Student: The target is a histone deacetylase from Actinomycetes, and the site is a patch of loop and helix near its C-terminus. The binder is an antibody Fv.

Target: MTTPVWYAAYGSNLSAQRFARYLEGGRAAGAQRTHPGARDATPPSGVRPVRLPGQVFFAGESSSWGGGVAYLDVAVQGEALGRAYRITDEQLADVVAQEMHREPGEIIDLPGVLAAQTLALGDGDYETLHVVGELDGEPVLTFTCPDGAAPQLGLAAPSRPYVEVIARGLLDAHDLQPREVLAYLEGLPGVRGEWTSADLRTTVLAAATAPA

Starting design: VH: DVQLQESGPSLVKPSQTLSLTCSVTGDSITNDIWSWIRKFPGNRLEYMGYVFGKSRSIYNPSLKSRISITRDTSKNQYYLDLNSVTTEDTATYYCANEKLEYWGQGTLVTVSA VL: DIVLTQSPATLSVTPGNSVSLSCRASQSVHDFLHWYQQKSHESPRLLIKYADELESGIPSRFRGRGRGTRFRLSINSVETEDFGMYFCQQSLGEIATFGGGTKLEIK

Here is the predicted structure of the unmutated complex.
Amino acid sequence: MTTPVWYAAYGSNLSAQRFARYLEGGRAAGAQRTHPGARDATPPSGVRPVRLPGQVFFAGESSSWGGGVAYLDVAVQGEALGRAYRITDEQLADVVAQEMHREPGEIIDLPGVLAAQTLALGDGDYETLHVVGELDGEPVLTFTCPDGAAPQLGLAAPSRPYVEVIARGLLDAHDLQPREVLAYLEGLPGVRGEWTSADLRTTVLAAATAPA
Amino acid sequence: DVQLQESGPSLVKPSQTLSLTCSVTGDSITNDIWSWIRKFPGNRLEYMGYVFGKSRSIYNPSLKSRISITRDTSKNQYYLDLNSVTTEDTATYYCANEKLEYWGQGTLVTVSA
Amino acid sequence: DIVLTQSPATLSVTPGNSVSLSCRASQSVHDFLHWYQQKSHESPRLLIKYADELESGIPSRFRGRGRGTRFRLSINSVETEDFGMYFCQQSLGEIATFGGGTKLEIK
Repeated sequence: MTTPVWYAAYGSNLSAQRFARYLEGGRAAGAQRTHPGARDATPPSGVRPVRLPGQVFFAGESSSWGGGVAYLDVAVQGEALGRAYRITDEQLADVVAQEMHREPGEIIDLPGVLAAQTLALGDGDYETLHVVGELDGEPVLTFTCPDGAAPQLGLAAPSRPYVEVIARGLLDAHDLQPREVLAYLEGLPGVRGEWTSADLRTTVLAAATAPA
Repeated sequence: DVQLQESGPSLVKPSQTLSLTCSVTGDSITNDIWSWIRKFPGNRLEYMGYVFGKSRSIYNPSLKSRISITRDTSKNQYYLDLNSVTTEDTATYYCANEKLEYWGQGTLVTVSA
Repeated sequence: DIVLTQSPATLSVTPGNSVSLSCRASQSVHDFLHWYQQKSHESPRLLIKYADELESGIPSRFRGRGRGTRFRLSINSVETEDFGMYFCQQSLGEIATFGGGTKLEIK
């Protein structure tokens, strides 16, 4: 009935605690939004660091965080840092629906997305699926803006709370020192040239010293 | 390859404004944060300040009321204005990115009557 | 202001010998401490970032170590091209500061 996949997060869902709200429902600490949760609230059966093709960039306006929202541009040569959660295709559909402020209940054409390597679930800015790899013989999927939409989204600097959550997620998911997380983030479009080294460093250090 | 080139006068009279230009090639100045540094006779280095974002600037407090750093994205240039100079402002002035990875060649500015 | 104190002010060495330069911070800068070389008539050149990370293109005879308030730059088997000024720089503060420099000269 349902098929296991790896969902790769590269934004605030690098935080396993925050991602859990998309499955269980409720409100993450410090967040404005209460999530309805997925049809199946079962926790992920696996969690792994992952490296994704492309580049993360920040654009648009987040209603949850203020400032730019993380997208993945798969067309750019590069490597993005992510965290993969082993869930079902049904759960992934409900995660995407929640990102688009729709109710859980949609169905992903998984054979279609595997054949084409991409699938738009709708016309929104954050519901185009991509196959970005394979882990333990299972597909790794992520979702981002429509193909070719990156230039039109308008770069925008992410807010401090958003960057802090991302930094914490990176530190938790990867074997990285704070200075390596700093180097990764400061190179990303939307951060680059907008965030001072001092502000970004302070944010990364705050994330690194926060209680688990 | 990012390259930085300082330009401006080599001699400025006391009480005048020292004005320098940094021309950046190889990347858009919107992709980094850009600074001015100076080296005094006797080898003391001073970080003067930087410009970023939509013309936001952070300055060394020691220069606070005298310094202005601005940028012009259409020319891919950024600028230093240092007001009310004295002979103690004689130094080699460098442009660099905020992290000090890329440096211009430096330009000696002498403040003398 | 975070004050960086470098010692010695001048260090004379015969090529082939090894040296160590000190930088002391007035307060902890964690590992946000970097080392630069400046030869006569040249711009400063980044050698070591974050206390111990060798910058690309810098010879492996250069080594940085330290954390907090005490840092050292070592040069193993000094070569004639290594003579010049060496500066430490902190990036913890909103405005960077530099040490007063160590002049490395031929003995």

Tutor: Every structure and binding outcome here comes from computation, not measurement. Numbering is sequential along each chain rather than by an antibody scheme, and binder residues are marked VH or VL.

Student: VH Thr30 grazes target Arg192 and Gly193, and VH Tyr50 rests on target Thr196. Does VH p.Thr30Ser/p.Tyr50Asn retain less affinity than the starting design?

Tutor: Yes, it is predicted to retain far less, and no reliable pose emerges. Losing the ring against Thr196 may be responsible, but the two mutations aren't separated.

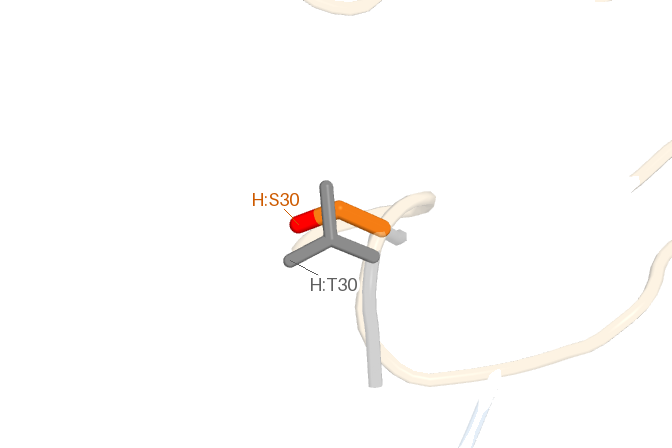
VH p.Thr30Ser has no target residue near enough to draw; close-ups show old side chains in gray, new ones in orange and target residues in blue. Each close-up shows one of several predicted models, with close polar atoms joined by dashes; the discussion ignores those that don't recur across predictions.

Student: VH Asp32 only brushes target Gly193. Before I order VH p.Asp32Asn, does it hurt binding?

Tutor: Yes, predicted binding suffers, and the binder's placement becomes uncertain. So faint a contact doesn't explain the loss.

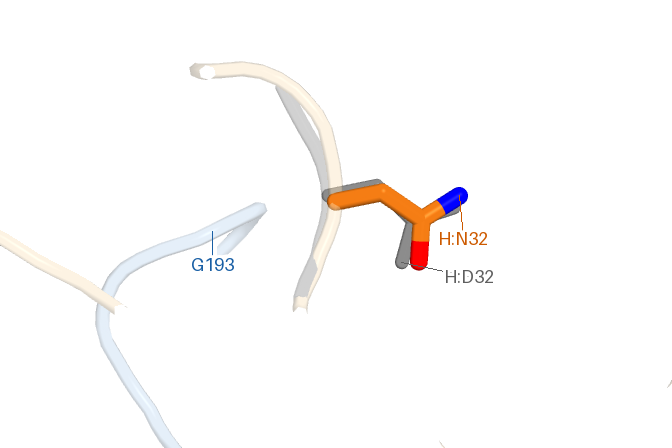
VH p.Asp32Asn is shown with target Gly193.

Student: VL Phe32 lies against target Arg201. Would VL p.Phe32Asn, together with VH p.Asp32Gly beside target Gly193, change binding?

Tutor: Yes, modelled binding is much weaker, with no settled pose. Asparagine may be a poor substitute for a ring against arginine, or glycine may loosen the VH loop.

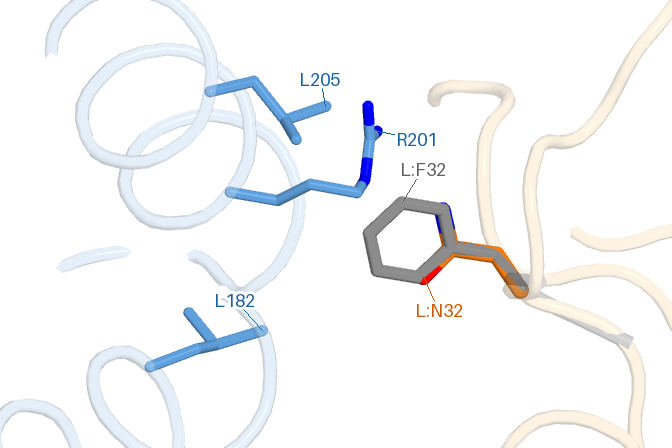
VL p.Phe32Asn is laid onto the earlier pose, with target Leu182, Arg201 and Leu205.

Student: VH Asn31 touches target Arg192, VH Glu98 hydrogen-bonds to target Ser197 at both backbone and side chain, and VH Lys99 forms a salt bridge with target Glu186. Does VH p.Asn31Ser/p.Glu98Ala/p.Lys99Asn reduce the hold?

Tutor: Yes, the computed hold is greatly reduced, leaving no dependable pose. Alanine cannot make those hydrogen bonds and asparagine cannot make the salt bridge, though each mutation's share is unknown.

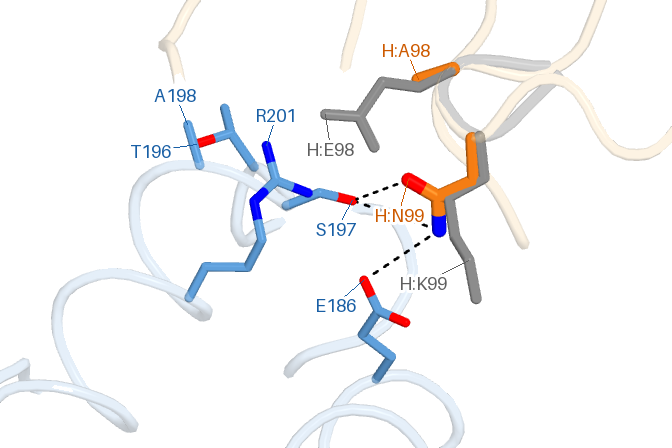
VH p.Glu98Ala/p.Lys99Asn is shown with target Glu186, Thr196, Ser197, Ala198 and Arg201.

Student: VL Ser91 hydrogen-bonds through its backbone to target Arg201. Does VL p.Ser91Asp retain less affinity than the starting design?

Tutor: No, it is predicted to have more, and this design becomes the current lead. Aspartate keeps the backbone bond and adds a salt bridge to Arg201, while VH Glu98 gains contact with target Thr196. Pairing a carboxylate with the nearby positive charge probably explains the gain.

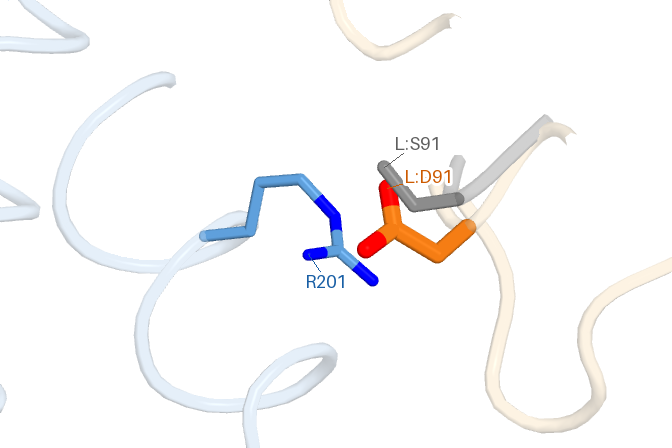
VL p.Ser91Asp is shown with target Arg201.

Student: VH Glu98 now engages target Thr196 and Ser197, VH Lys99 pairs with target Glu186, and VL Glu94 sits near the like-charged target Asp199. Before I order VH p.Glu98Ala/p.Lys99Asp with VL p.Glu94Asp, does it hurt?

Tutor: Yes, predicted binding suffers badly, and no convincing pose remains. Plausibly the lost hydrogen bonds and an acid facing Glu186 both cost something, while the VL mutation keeps its negative charge.

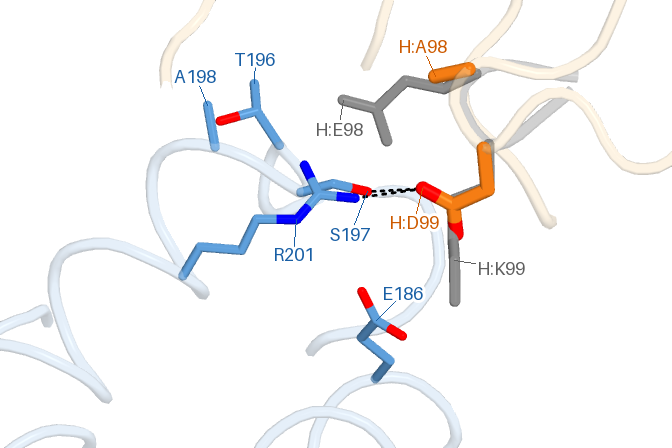
VH p.Glu98Ala/p.Lys99Asp is shown with target Glu186, Thr196, Ser197, Ala198 and Arg201.

Student: VH Gly53 makes a backbone-to-backbone hydrogen bond with target Gly193. Would VH p.Gly53Arg bind any differently from the current lead?

Tutor: Yes, it is expected to bind far more weakly, and it cannot be placed reliably. Where two backbones approach so closely, there may be no room for arginine, or the loop may need glycine's flexibility.

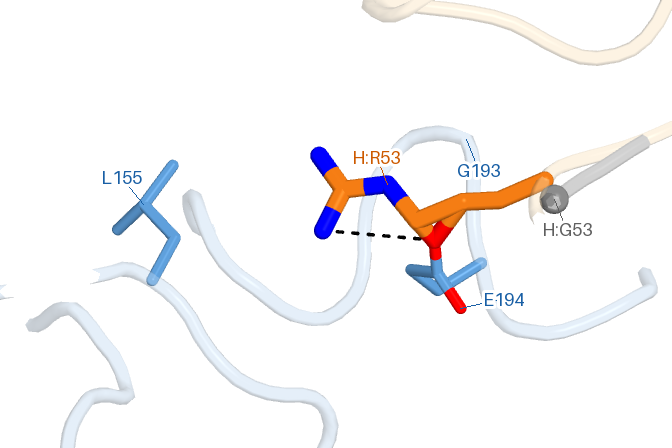
VH p.Gly53Arg is shown with target Leu155, Gly193 and Glu194.

Student: VH Phe52 rests against target Thr196. Does VH p.Phe52Lys reduce the hold?

Tutor: Yes, the modelled hold drops sharply, without a trustworthy pose. In this background, a flexible, charged chain apparently fails to replace the ring's packing.

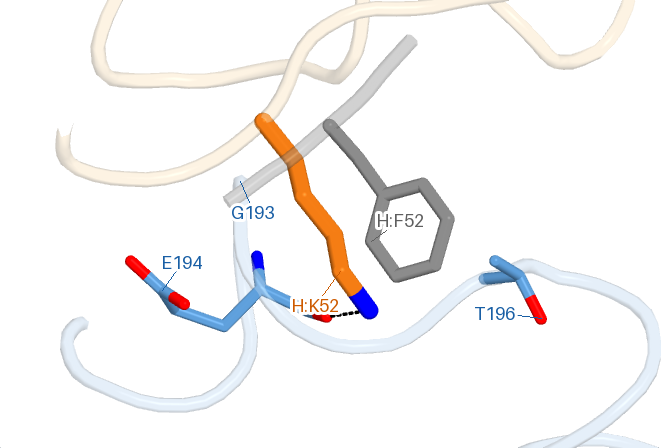
VH p.Phe52Lys is shown with target Gly193, Glu194 and Thr196.

Student: VH Asp32 still skims target Gly193. Does VH p.Asp32Asn, now alongside VL Asp91, retain less affinity than the current lead?

Tutor: Yes, its predicted affinity is lower. Asparagine skims Gly193 just as aspartate does, so the contacts offer no explanation.

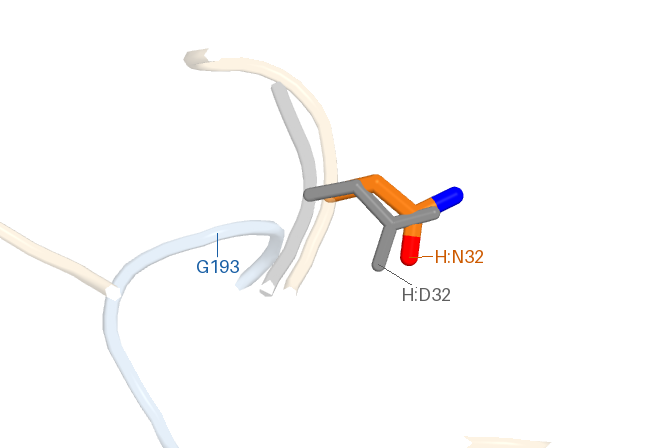
VH p.Asp32Asn is shown beside target Gly193.

Student: VH Ile33 lies against target Gly193 and Thr196, VH Lys99 pairs with target Glu186, and the VL Gly93 backbone bonds to target Arg201. Before I order VH p.Ile33Thr/p.Lys99Arg with VL p.Gly93Asp, does it hurt?

Tutor: Yes, computed binding suffers greatly, and the pose is unresolved. Threonine offers less nonpolar surface, arginine reshapes the charged tip, and aspartate restricts the backbone more than glycine. Any of these could matter.

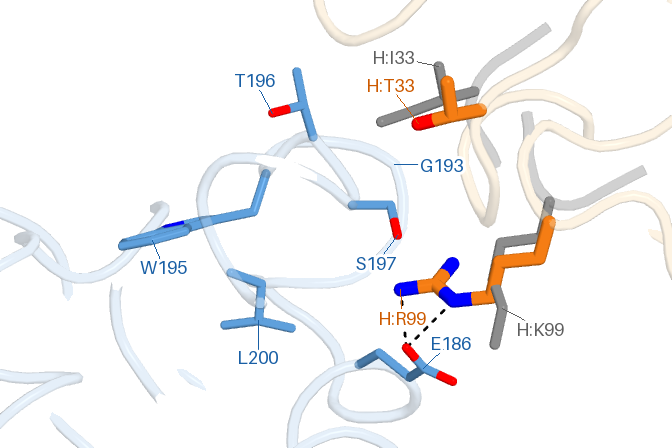
VH p.Ile33Thr/p.Lys99Arg is shown with target residues including Glu186, Gly193 and Thr196.

Student: VH Tyr50 and VH Phe52 both touch target Thr196, and the VL Leu92 backbone bonds to target Arg201. Would VH p.Tyr50Phe/p.Phe52Lys with VL p.Leu92Ile bind differently?

Tutor: Yes, more weakly in the prediction. VH Phe50 still touches Thr196, and VH Lys52 bonds to the backbone of target Glu194. However, VL Ile92 loses the Arg201 bond and merely grazes target Ala198, and VL Tyr50 leaves target Arg179. The losses may outweigh the new bond.

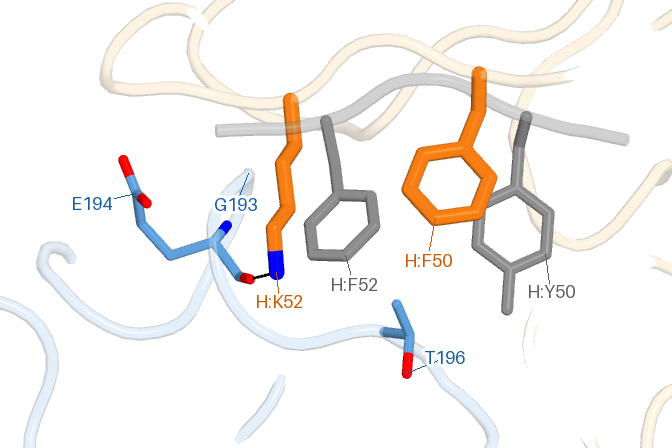
VH p.Tyr50Phe/p.Phe52Lys is shown with target Gly193, Glu194 and Thr196.

Student: VH Asp32 brushes target Gly193, VH Phe52 rests on target Thr196, and VL His30 has no lasting target contact. Does VH p.Asp32Asn/p.Phe52Lys with VL p.His30Glu reduce the hold?

Tutor: No, the predicted hold becomes firmer, making this the current lead. The pose shifts, and VH Lys52 lies along target Glu194 and bonds to its backbone. VH Asn32 still only brushes Gly193, and VL Glu30 finds no steady partner.

Elsewhere, VH Asn31 gains a hydrogen bond to target Arg192, and VL Asp31 moves its salt bridge from target Arg179 to Arg201. VH Lys99 shifts its packing from target Glu186 to Ser197, against which VH Glu98 no longer packs. Each VH mutation is unfavorable alone, so the benefit seems to depend on the combination or on VL Glu30, which is never tried alone against a lead.

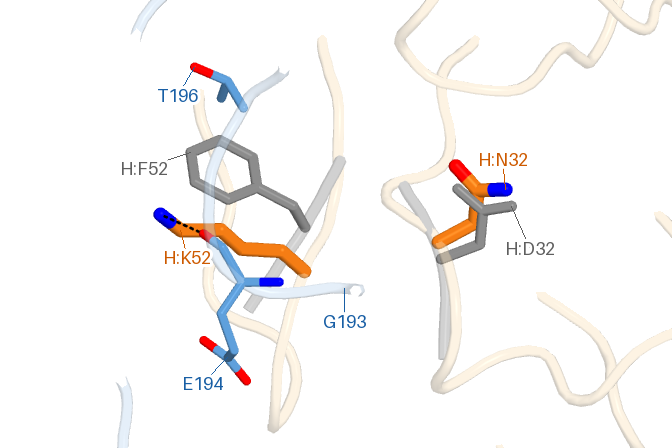
VH p.Asp32Asn/p.Phe52Lys is shown with target Gly193, Glu194 and Thr196.

Student: Now VH Asn32 grazes target Gly193, VH Lys52 holds target Glu194, and VL Asp91 only skims target Ser197 and Ala198. Does reverting them, VH p.Asn32Asp/p.Lys52Phe with VL p.Asp91Ser, leave less affinity?

Tutor: Yes, computed affinity falls. VH Phe52 returns to target Thr196, VL Ser91 to target Arg201 and VL Asp31 to target Arg179, while VH Asn31 loses target Arg192. This design is the starting one plus VL Glu30, so that glutamate alone seems insufficient to sustain the new arrangement.

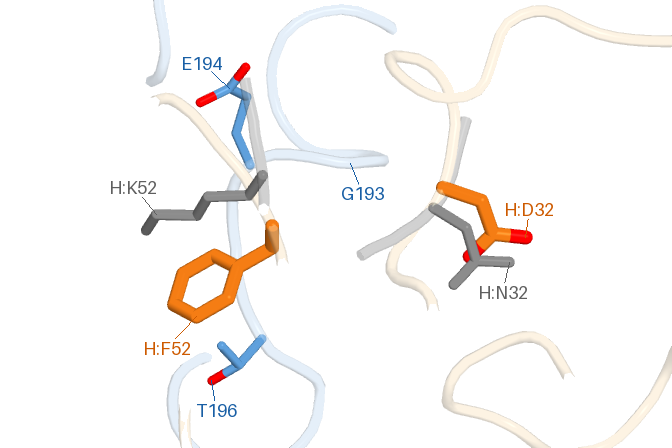
VH p.Asn32Asp/p.Lys52Phe is shown with target Gly193, Glu194 and Thr196.

Student: In the current lead, VH Asn31 bonds to target Arg192, and VL Phe32 covers target Ala198 and Arg201. Before I order VH p.Asn31Arg with VL p.Phe32Leu, does it hurt?

Tutor: Yes, predicted binding suffers severely, with no credible pose. An arginine facing Arg192 may be repelled, and leucine lacks the ring's flat face, but neither effect is isolated.

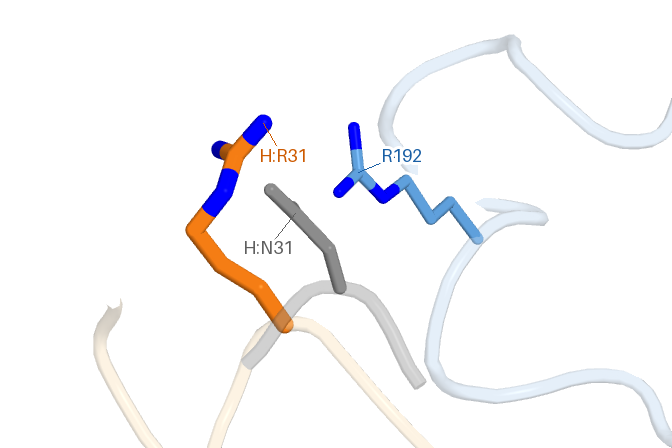
VH p.Asn31Arg is shown with target Arg192.

Student: Would VL p.Phe32Ile alone, replacing that ring on target Ala198 and Arg201, change binding?

Tutor: Yes, modelled binding is weaker. Isoleucine keeps Arg201 but loses Ala198. VL Glu53 gains a salt bridge to target Arg179, yet VH Asn31 loses its bond to target Arg192, VH Lys99 its packing on target Ser197, and VL Tyr50 its packing on Arg201. The broad ring probably helps seat the whole interface.

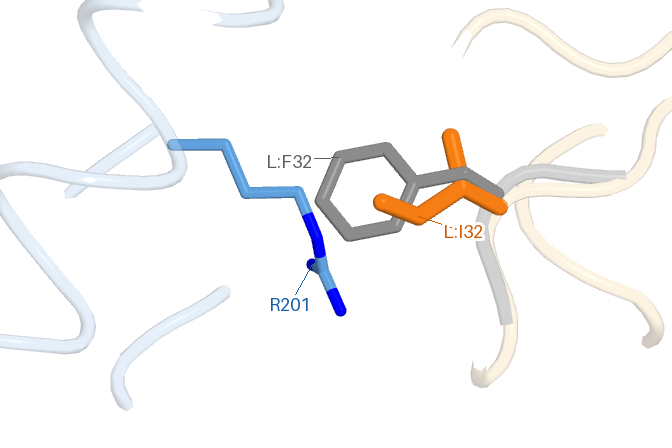
VL p.Phe32Ile is shown with target Arg201, the old binder laid onto the new pose.

Student: VH Ile33 contacts target Gly193, Glu194 and Thr196. VH Thr30 lightly touches target Arg192 and Gly193, as VH Gly53 does Gly193 and Glu194. Does VH p.Thr30Ile/p.Ile33Leu/p.Gly53Ser reduce the hold?

Tutor: Yes, the expected hold is far poorer, and no pose stands out. The fit against this target loop may tolerate little change in branching or bulk, though no single mutation can be blamed.

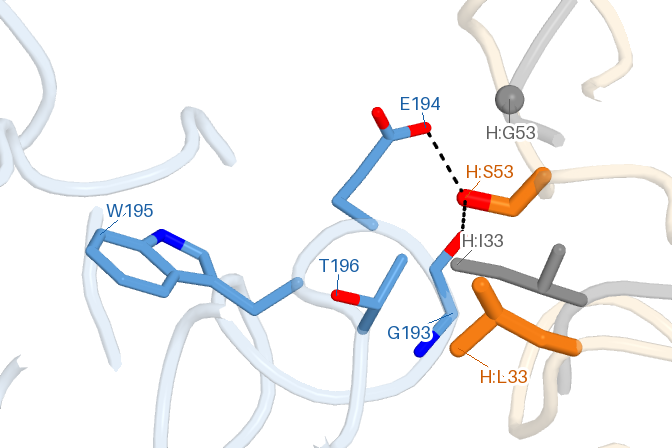
VH p.Ile33Leu/p.Gly53Ser is shown with target Gly193, Glu194, Trp195 and Thr196.

Student: Neither VH Ser55 nor VH Glu101 contacts the target steadily. Does VH p.Ser55Gly/p.Glu101Asp retain less affinity than the current lead?

Tutor: No, it is predicted to have more, and both mutations are kept. Neither new residue has a steady target contact, but VH Lys54 now lies against target Glu194 and bonds to it through its own backbone. Glycine may let that loop settle closer, although the shorter acid could also contribute.

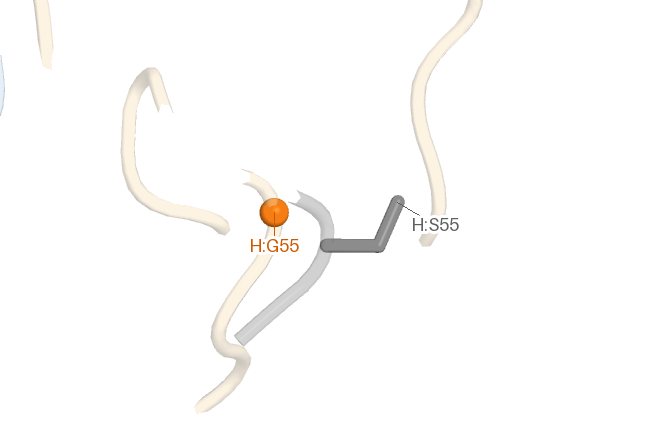
VH p.Ser55Gly is shown with no target residue near enough to draw.

Student: Which design is best overall?

Tutor: That last one, whose predicted binding is far better than the starting design's, with moderate confidence in its modelled interface. It carries VH p.Asp32Asn/p.Phe52Lys/p.Ser55Gly/p.Glu101Asp and VL p.His30Glu/p.Ser91Asp.

Final design: VH: DVQLQESGPSLVKPSQTLSLTCSVTGDSITNNIWSWIRKFPGNRLEYMGYVKGKGRSIYNPSLKSRISITRDTSKNQYYLDLNSVTTEDTATYYCANEKLDYWGQGTLVTVSA VL: DIVLTQSPATLSVTPGNSVSLSCRASQSVEDFLHWYQQKSHESPRLLIKYADELESGIPSRFRGRGRGTRFRLSINSVETEDFGMYFCQQDLGEIATFGGGTKLEIK

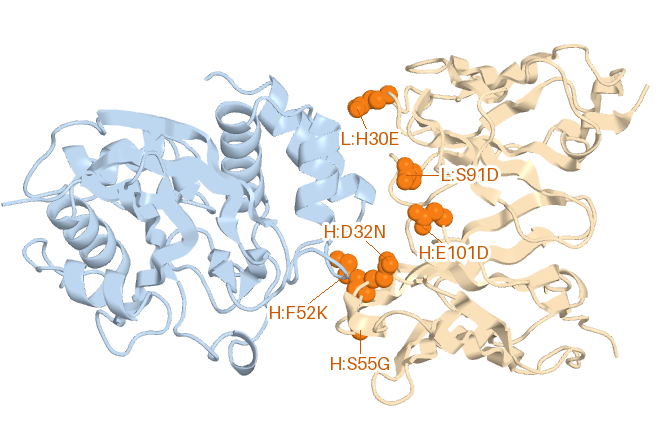
The final complex has the target in pale blue, the binder in pale orange and side chains that differ from the start as orange spheres.

Student: What does this target want from a binder?

Tutor: The predictions favor a close fit to the target loop from Arg192 to Thr196. That means a neutral hydrogen-bonding side chain at VH Asn31, branched nonpolar packing from VH Ile33, and a minimal VH Gly53 for the backbone approach. VH Lys52 and VH Lys54 engage target Glu194, and the latter also bonds to the backbone of target Leu155. VH Lys52, however, is favored only in the company of VH Asn32 and VL Glu30.

On the helices, they favor complementary polar groups: VH Glu98 bonding to target Ser197, VH Lys99 pairing with target Glu186, and an acid for target Arg201, first VL Asp91 and finally VL Asp31. Aromatic rings complete the patch, with VL Phe32 on target Ala198 and VL Tyr50 on Arg201.

They disfavor bulk in place of VH Gly53 and loss of the VL Phe32 ring. Designs altering VH Asn31, VH Ile33, VH Glu98 or VH Lys99 also fare badly, though always with other mutations present. Since a mutation that fails alone can belong to a favorable combination, judge each in its own background.